Engineer: One tryptophan stands out at this site, sitting in a strand with acidic side chains around it. The target is Immunity protein 53 of a polymorphic toxin system, from Actinoplanes.
Target sequence: MDFPLRELAPALTARARTWQVLGFAWTIGPVRANGDKPVVKAEFESAGLVGDLMIWVSGEAELSTIRLTDDRVVNKHYDLTTVDDLGVLLDELVLLLTDGTVPDAAMVSRYPSHPV
Starting nanobody: DVQLVESGGGLVQPGGSLRLSCAASGRNNRLILSGWFRQAPGKAREFVVAINFLGTPYDAVSLEGRFTISRDNAKNTVYLQINSLRPEDTAVYYCASSRTVSPRYVGQDDAYTYWGQGTLVTVSS

Folding the sequences together gives this model.
């Protein structure tokens, strides 16, 4: 069953006031064919935040954010089955961005400033 | 936005070595995933190697360890050391990067947002 990639834009638009209050707008790329596994990307950038969301037609999704004030990196993998699952992803993102609540099962790291 | 500039390409003899560099510049140039792809004449672009912001490398299996990637976060530069060069390594080498992590797809073009214009490596026969 293919995840409906075209539902990303409406889901983001439904929360437009939230993004405005947070001080950024999403840039949504085109659905790319990627052989038999189409993908869509959306990203945002503000003075203090960078974020990226990728969703494949399989329902696999990767959410990444960098908080630039302390270089905190938060990454989470999702397996989306329904459009409502995308809504849960976006609600977790809103909590992360508004009050710092890290989603369950997310990875947290810090961007290093030196060679590793 | 982020700009990537490759350098270090050139003409080299079989069995030789070459070091490629990829310097990132621009606003918010913290790169989470950086990698190298190559495209030989008449062929599809193929994954060579990548490194994430923590220094974890991801190699294409078929390259037998001849390609070593490293990263200098202070200089926002990624390096590709190519050893034991063969004529089939002749290609344009592209640096690619992303500000976010997508570890499941490091060998896929769509994991990368920013791309350099390429540097030509020619291995003479």
């Amino acid at each position: 069953m293919d995840f409906p990639l075209r539902e990303l834009a409406p889901a983001l638009t439904a929360r437009a006031r939230t993004w405005q209050v947070l001080g950024f707008a999403w840039t949504i790329g085109p659905v790319r064919a990627n052989g038999d596994k189409p993908v869509v990307k959306a990203e945002f950038e503000s003075a203090g935040l960078v974020g990226d969301l990728m969703i494949w037609v399989s329902g696999e999704a990767e959410l990444s954010t960098i908080r630039l004030t302390d270089d905190r990196v938060v990454n989470k993998h999702y397996d989306l089955t329904t459009v409502d699952d995308l809504g849960v992803l976006l609600d977790e993102l809103v909590l992360l961005l508004t009050d710092g609540t890290v989603p369950d099962a997310a990875m947290v790291s810090r961007y290093p400033s030196h060679p590793v | 936005d982020v700009q990537l500039v490759e350098s270090g390409g050139g003409l080299v003899q079989p069995g030789g070595s070459l070091r490629l560099s990829c310097a990132a510049s621009g606003r918010n140039n913290r790169l989470i995933l950086s990698g190298w792809f190559r495209q030989a004449p008449g062929k599809a672009r193929e994954f060579v190697v990548a490194i994430n912001f923590l220094g974890t490398p991801y190699d294409a299996v078929s390259l037998e360890g001849r390609f070593t990637i490293s990263r200098d976060n202070a200089k926002n530069t990624v390096y590709l050391q190519i050893n034991s060069l063969r004529p089939e390594d002749t290609a344009v080498y592209y640096c690619a990067s992303s500000r976010t992590v997508s570890p499941r797809y490091v060998g896929q073009d769509d994991a990368y947002t920013y791309w350099g214009q390429g540097t030509l490596v020619t291995v003479s026969s």
What does the starting design put there?

Analyst: Numbering simply runs along each chain. The tryptophan is the target's Trp56, and the binder's Tyr105, in CDR3, packs on it. Nearby, binder Arg99 pairs with the target's Glu45, and Arg30, in CDR1, pairs with Asp71. Nothing here has been measured: the structures and the effects on binding are all computed.

Engineer: Help me understand the effect of two substitutions on recognition: isoleucine 32 to leucine in CDR1 and leucine 54 to arginine in CDR2.

Analyst: Predicted recognition looks essentially the same, so the parent stays. Ile32 packs on the target's Ile66 and Val73, whereas Leu32 packs on Val50. Leu54 makes only slight contact, while Arg54 forms a salt bridge with the target's Asp71. The opposite charges suit each other, but the whole pose shifts, which may offset that gain.

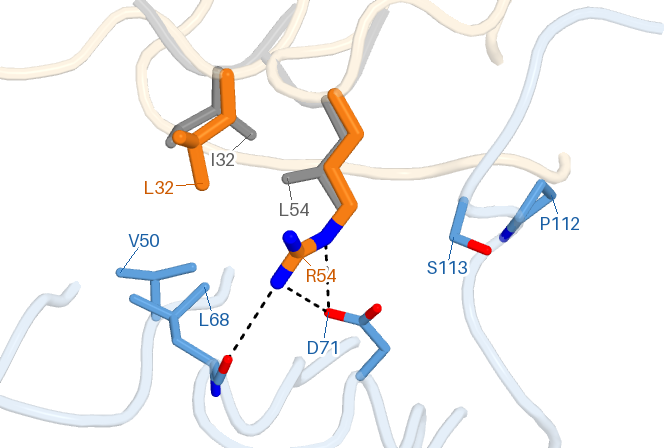
Isoleucine 32 to leucine and leucine 54 to arginine, old side chains gray and new ones orange, near the target's Val50, Leu68, Asp71, Pro112 and Ser113 in blue, with the old binder laid onto the new pose. Only one of the repeated predictions is pictured each time, with dashes for its possible hydrogen bonds; the text counts only contacts that most of the models share.

Engineer: Is binding impaired by tyrosine 105 to serine with tyrosine 112 to leucine, both in CDR3?

Analyst: Yes, impaired, by prediction, and the parent stays. Tyr105 hydrogen-bonds to the target's Lys37 and Glu60 and packs on Trp56; Tyr112 offers a backbone hydrogen bond to Lys41. The variant has no reliable modelled pose, so its new contacts are unknown. Serine is probably too small to replace the tyrosine's aromatic packing, though the two losses can't be separated.

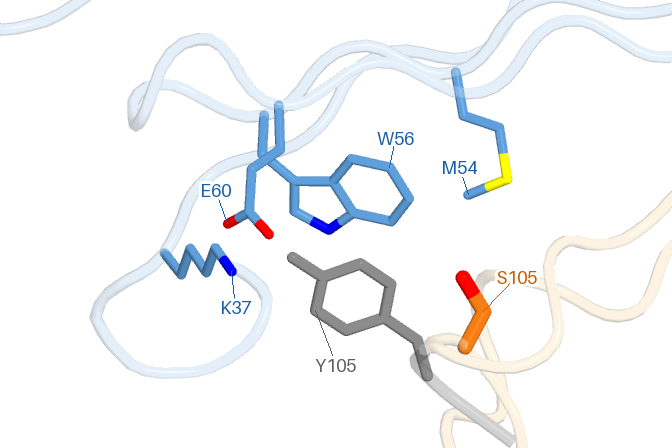
Tyrosine 105 to serine, near the target's Lys37, Met54, Trp56 and Glu60.

Engineer: Does the variant with leucine 31 to phenylalanine, in CDR1, and aspartate 110 to proline, in CDR3, retain, exceed or fall short of the parent's binding?

Analyst: It exceeds it, according to the predictions, and becomes the new parent. Residue 31 keeps its backbone hydrogen bond to the target's Tyr111. Asp110 packs on Val39 and has a backbone hydrogen bond to Lys41; Pro110 gives up that bond but packs on Arg32, Asn34 and Val39. A nonpolar side chain plausibly suits Val39 better than a charged one, although phenylalanine 31 may contribute too.

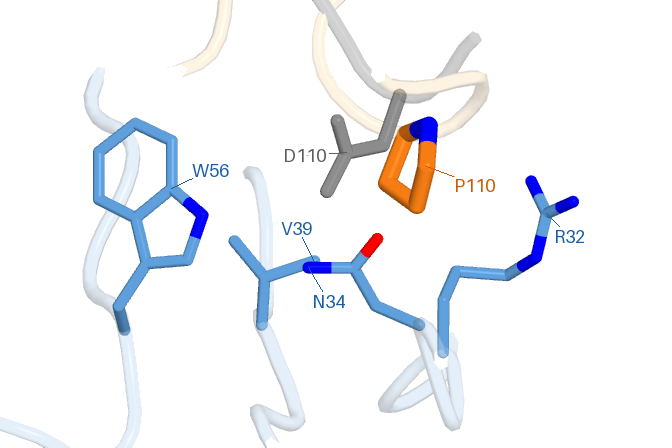
Aspartate 110 to proline, near the target's Arg32, Asn34, Val39 and Trp56.

Engineer: Does combining isoleucine 32 to leucine with valine 101 to leucine, in CDR3, reduce how well the binder holds onto the target?

Analyst: No, the predicted hold becomes firmer, and this variant is the new parent. Leu32 now keeps the packing on the target's Ile66 and Val73 and adds Tyr111. Val101 makes only slight contact, while Leu101 packs on Asn75 and gains a backbone hydrogen bond to Ser64. Leucine's larger side chain may help at 101; the shares of the two substitutions remain unknown.

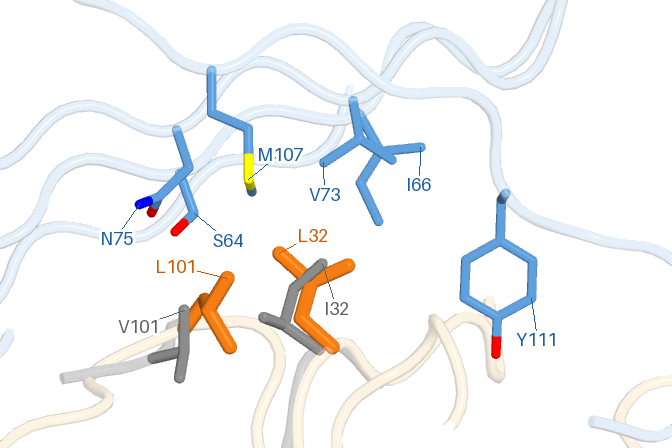
Isoleucine 32 to leucine and valine 101 to leucine, near the target's Ser64, Ile66, Val73, Asn75, Met107 and Tyr111.

Engineer: Is the variant with glycine 107 to serine and proline 110 to aspartate, both in CDR3, a stronger binder than the parent?

Analyst: No, it is predicted to be weaker, so the parent stays. Residue 107 has no steady target contact either way. Asp110 still packs on the target's Arg32, Asn34 and Val39, and even regains the backbone hydrogen bond to Lys41. Thr113 loses its own bond to Lys41. That contact list doesn't really account for the drop, though a charge beside Val39 may be unfavorable.

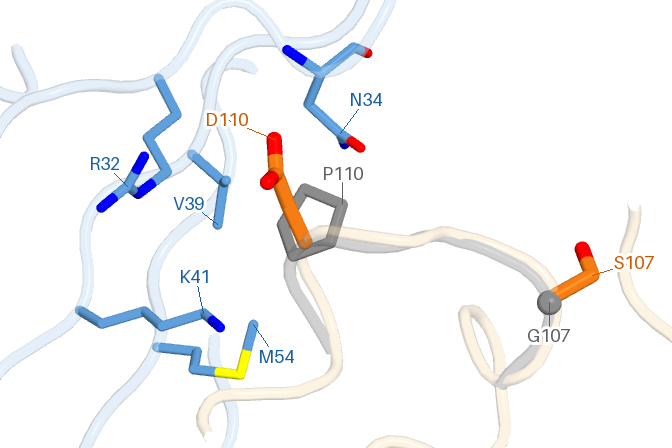
Proline 110 to aspartate and glycine 107 to serine, near the target's Arg32, Asn34, Val39, Lys41 and Met54.

Engineer: What is the effect on recognition of leucine 54 to phenylalanine in CDR2, with serine 102 to arginine and alanine 111 to leucine in CDR3?

Analyst: Recognition improves in the predictions, and the variant becomes the parent. Phe54 packs on the target's Ser109, where Leu54 makes little contact. Ser102 packs on Trp56; Arg102 keeps that and adds salt bridges to Glu60 and Glu62. Leu111 packs on Met54 and Trp56, which Ala111 hardly reaches. Positive charge among acids and a larger nonpolar side chain both look favorable, but the trio is untested apart.

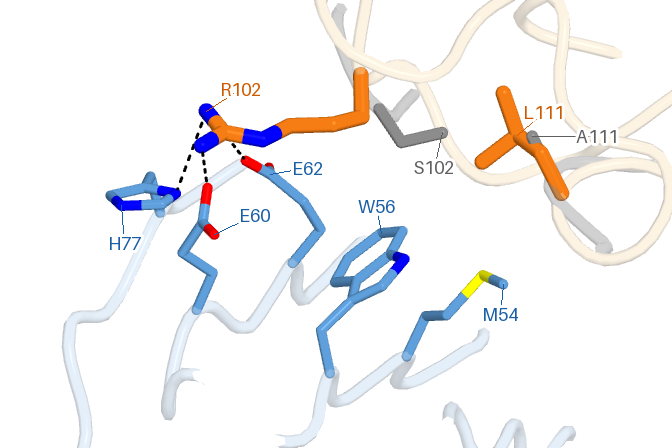
Serine 102 to arginine and alanine 111 to leucine, near the target's Met54, Trp56, Glu60, Glu62 and His77.

Engineer: Is binding impaired by phenylalanine 53 to leucine together with proline 57 to threonine, both in CDR2?

Analyst: Not at all; it is enhanced, by prediction, and the variant becomes the parent. Phe53 packs on the target's Val73, Tyr111 and Pro112, and Leu53 keeps only the last two. Residue 57 has no steady target contact before or after. The contacts shrink while the ranking rises, so they don't explain this gain.

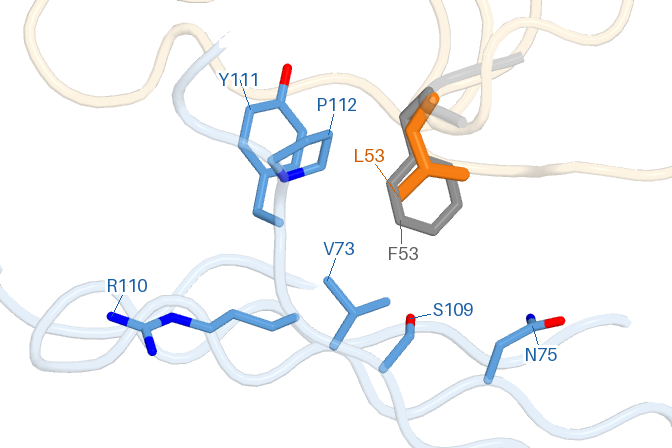
Phenylalanine 53 to leucine, near the target's Val73, Asn75, Ser109, Arg110, Tyr111 and Pro112.

Engineer: Three CDR3 substitutions next: arginine 102 to leucine, proline 110 to aspartate and threonine 113 to alanine. Does the variant retain, exceed or fall short of the parent's binding?

Analyst: It falls far short in the predictions, and the parent stays. Leu102 still packs on the target's Trp56 and Glu62 but loses the salt bridges to Glu60 and Glu62. Asp110 no longer packs on Asn34, and Ala113 loses a hydrogen bond to Lys41. Removing a positive charge from an acidic patch is a likely cost, though not necessarily the only one.

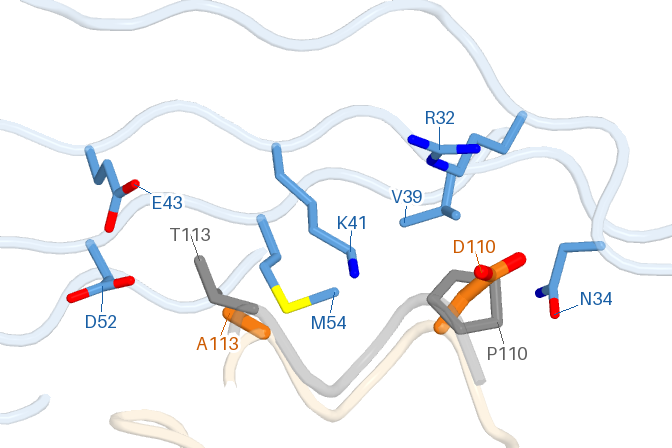
Proline 110 to aspartate and threonine 113 to alanine, near the target's Arg32, Asn34, Val39, Lys41, Glu43, Asp52 and Met54.

Engineer: Does asparagine 29 to tyrosine, in CDR1, with proline 110 to aspartate reduce how well the binder holds on?

Analyst: Yes, the predicted hold is greatly reduced, and the parent stays. Tyr29 gains a hydrogen bond to the target's His114, where Asn29 makes only slight contact. Asp110 gains bonds to Asn34 and Lys41 but no longer packs on Arg32. Elsewhere, Arg104 loses a salt bridge with Glu60, and Leu111 its backbone bond to Lys41. Those losses may matter more than the new bonds.

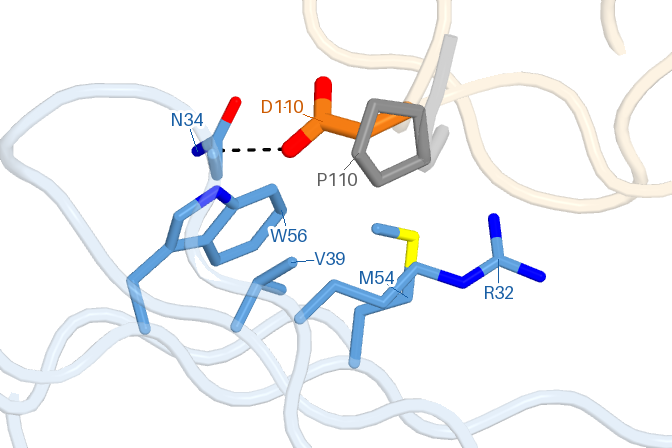
Proline 110 to aspartate, near the target's Arg32, Asn34, Val39, Met54 and Trp56.

Engineer: Is the variant with arginine 30 to glutamine, arginine 99 to proline, arginine 102 to leucine and leucine 111 to phenylalanine a stronger binder than the parent?

Analyst: No, it is predicted to be far weaker, so the parent stays. The three arginines pair with the target's Asp71, with Glu43, and with Glu60 and Glu62, respectively; Leu111 packs on Met54 and Trp56. No dependable pose emerges for the variant. Losing three positive charges opposite acids probably hurts, but the individual costs are hidden.

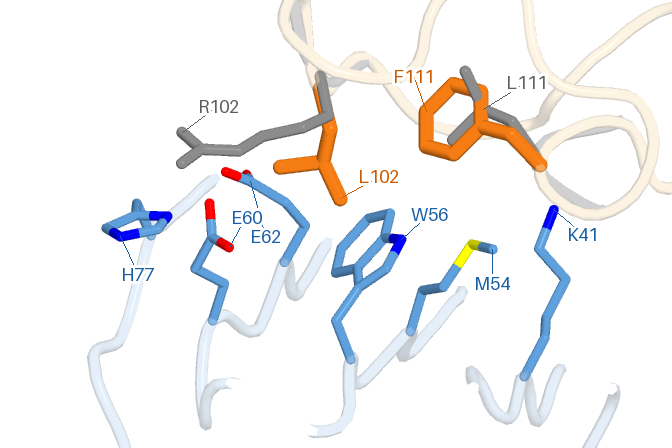
Arginine 102 to leucine and leucine 111 to phenylalanine, near the target's Lys41, Met54, Trp56, Glu60, Glu62 and His77, with the variant laid onto the earlier design's pose.

Engineer: How is recognition affected by asparagine 29 to tyrosine, plus tyrosine 105 to aspartate, aspartate 109 to glutamate and threonine 113 to glycine in CDR3?

Analyst: Predicted recognition improves, and this variant becomes the parent. Tyr105 bonds to the target's Lys37 and Glu60 and packs on Trp56, yet Asp105 only grazes Lys37. Tyr29 and Glu109 have no steady contact, and Gly113 gives up a bond to Lys41. Leu32 regains Val73 and Tyr111, and Phe54 adds Met107. That nonpolar packing may help, but the contacts leave much unexplained.

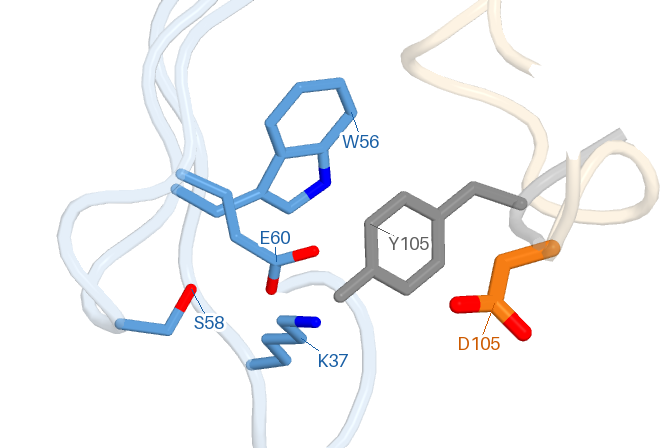
Tyrosine 105 to aspartate, near the target's Lys37, Trp56, Ser58 and Glu60.

Engineer: Is binding impaired by tyrosine 29 to proline, proline 103 to arginine, proline 110 to serine and leucine 111 to serine?

Analyst: Yes, impaired, by prediction, and the parent stays. Arg103 gains a hydrogen bond to the target's His77, and Ser110 gains bonds to Asp36 and Trp56. Ser111, however, hardly touches Met54 and Trp56, where Leu111 packs. Residue 29 has no steady contact either way. A small polar side chain is likely a poor match for that nonpolar spot.

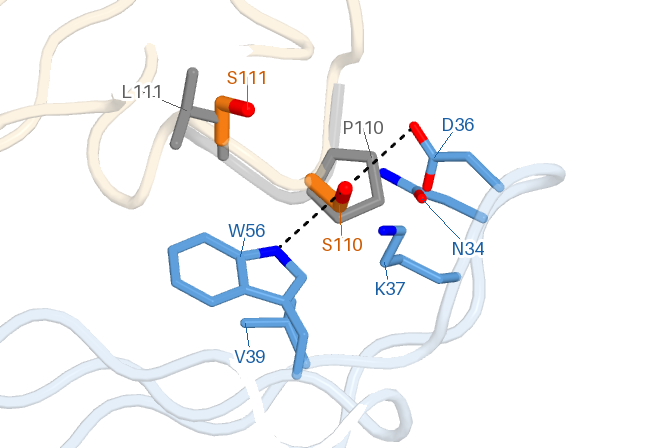
Proline 110 to serine and leucine 111 to serine, near the target's Asn34, Asp36, Lys37, Val39 and Trp56, with the old binder laid onto the new pose.

Engineer: Does the variant with arginine 99 to valine and proline 110 to lysine retain, exceed or fall short of the parent's binding?

Analyst: It falls far short, as modelled, and the parent stays. Arg99 forms a salt bridge with the target's Glu45, packs on Val50 and has a backbone hydrogen bond to Ser64. Pro110 packs on Arg32, Asn34 and Val39. The variant's own contacts can't be modelled reliably. Valine cannot pair with Glu45, a plausible part of the loss.

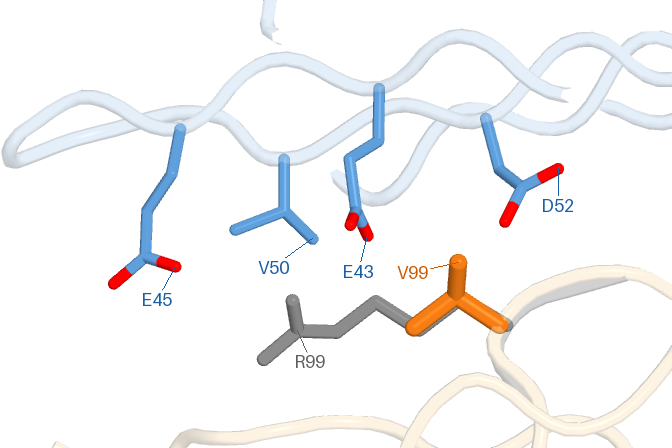
Arginine 99 to valine, near the target's Glu43, Glu45, Val50 and Asp52, with the variant laid onto the earlier design's pose.

Engineer: Does phenylalanine 31 to methionine with proline 110 to aspartate reduce how well the binder holds onto the target?

Analyst: Yes, the predicted hold drops sharply, and the parent stays. Met31 keeps the backbone bond to the target's Tyr111. Asp110 bonds to the backbone of Asn34 but loses its packing on Val39. Gln108 also loses its contacts with Trp56, and Leu111 its backbone bond to Lys41. Swapping a nonpolar side chain for a charged one may again be unfavorable beside Val39.

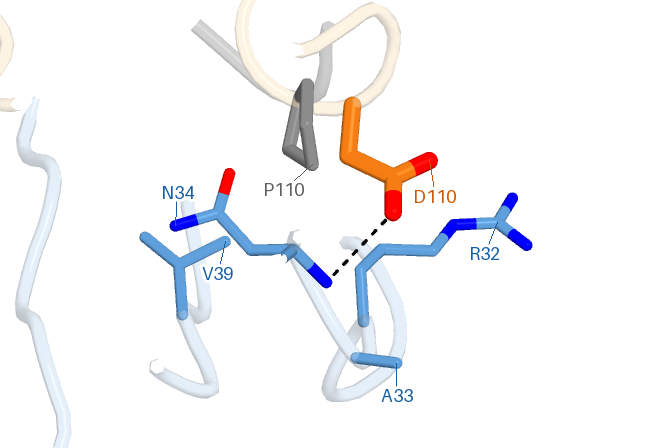
Proline 110 to aspartate, near the target's Arg32, Ala33, Asn34 and Val39.

Engineer: Is the variant with threonine 100 to lysine and leucine 111 to phenylalanine, both in CDR3, a stronger binder than the parent?

Analyst: No, it is predicted to be far weaker, and the parent stays. Thr100 hydrogen-bonds to the target's Asp52 and packs on Met54 and Glu62; Leu111 packs on Met54 and Trp56. The variant yields no trustworthy pose. Lysine's charge should suit Asp52, so charge doesn't explain the loss; the larger side chains may simply fit badly.

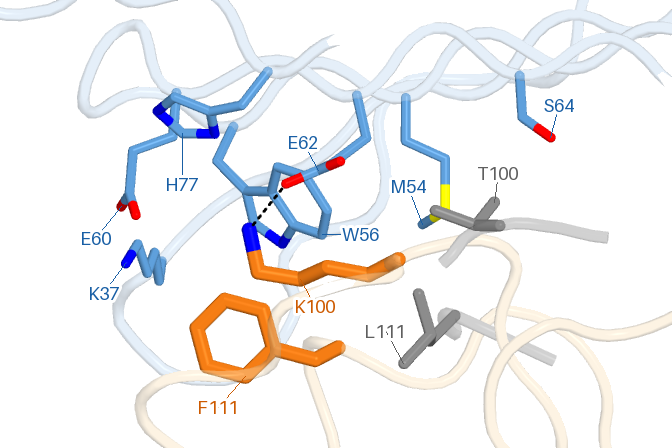
Threonine 100 to lysine and leucine 111 to phenylalanine, near the target's Lys37, Met54, Trp56, Glu60, Glu62, Ser64 and His77.

Engineer: Which design stands as the overall best?

Analyst: The one carrying tyrosine 29, aspartate 105, glutamate 109 and glycine 113 on top of the earlier gains. It is predicted to bind far better than the start, with a confidently modelled interface.
Final design: DVQLVESGGGLVQPGGSLRLSCAASGRNYRFLLSGWFRQAPGKAREFVVAINLFGTTYDAVSLEGRFTISRDNAKNTVYLQINSLRPEDTAVYYCASSRTLRPRDVGQEPLYGYWGQGTLVTVSS

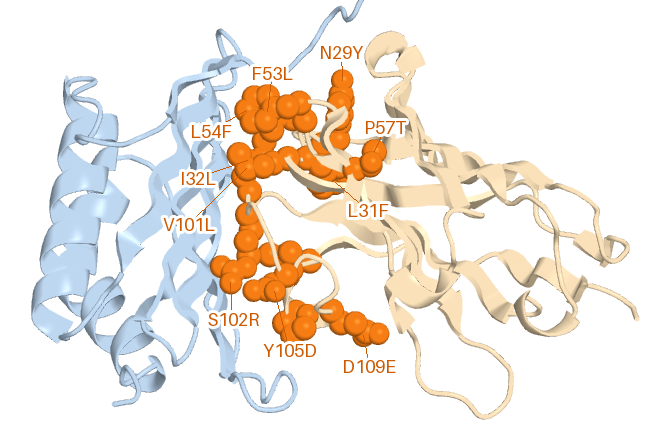
The whole final complex, target pale blue and binder pale orange, with the side chains that differ from the start as orange spheres.

Engineer: So what does this target want from a binder?

Analyst: The predictions favor positive charge opposite its acids: Arg30 for Asp71, Arg99 for Glu45, and Arg102 for Glu60 and Glu62. Every variant that removes one of these arginines ranks far worse, though always with other substitutions alongside.

Beside Met54 and Trp56, they favor leucine at 111; alanine, serine and phenylalanine all appear in lower-ranked designs. At 110, facing Arg32, Asn34 and Val39, proline is favored, and every variant replacing it with aspartate, serine or lysine loses ground. Threonine at 100, near Asp52, is best left alone.

Around Ile66, Val73, Met107 and Pro112, nonpolar side chains serve well: Leu32, Leu53 and Phe54. Position 105 stays open, since serine accompanies a loss and aspartate a gain, in different company. So does 29, where tyrosine appears in both a losing and a winning variant.

What to avoid, then, is stripping the arginines, or placing charged or small polar side chains at 110 and 111. Because no substitution is tried alone, each of these lessons is a lead rather than a proof.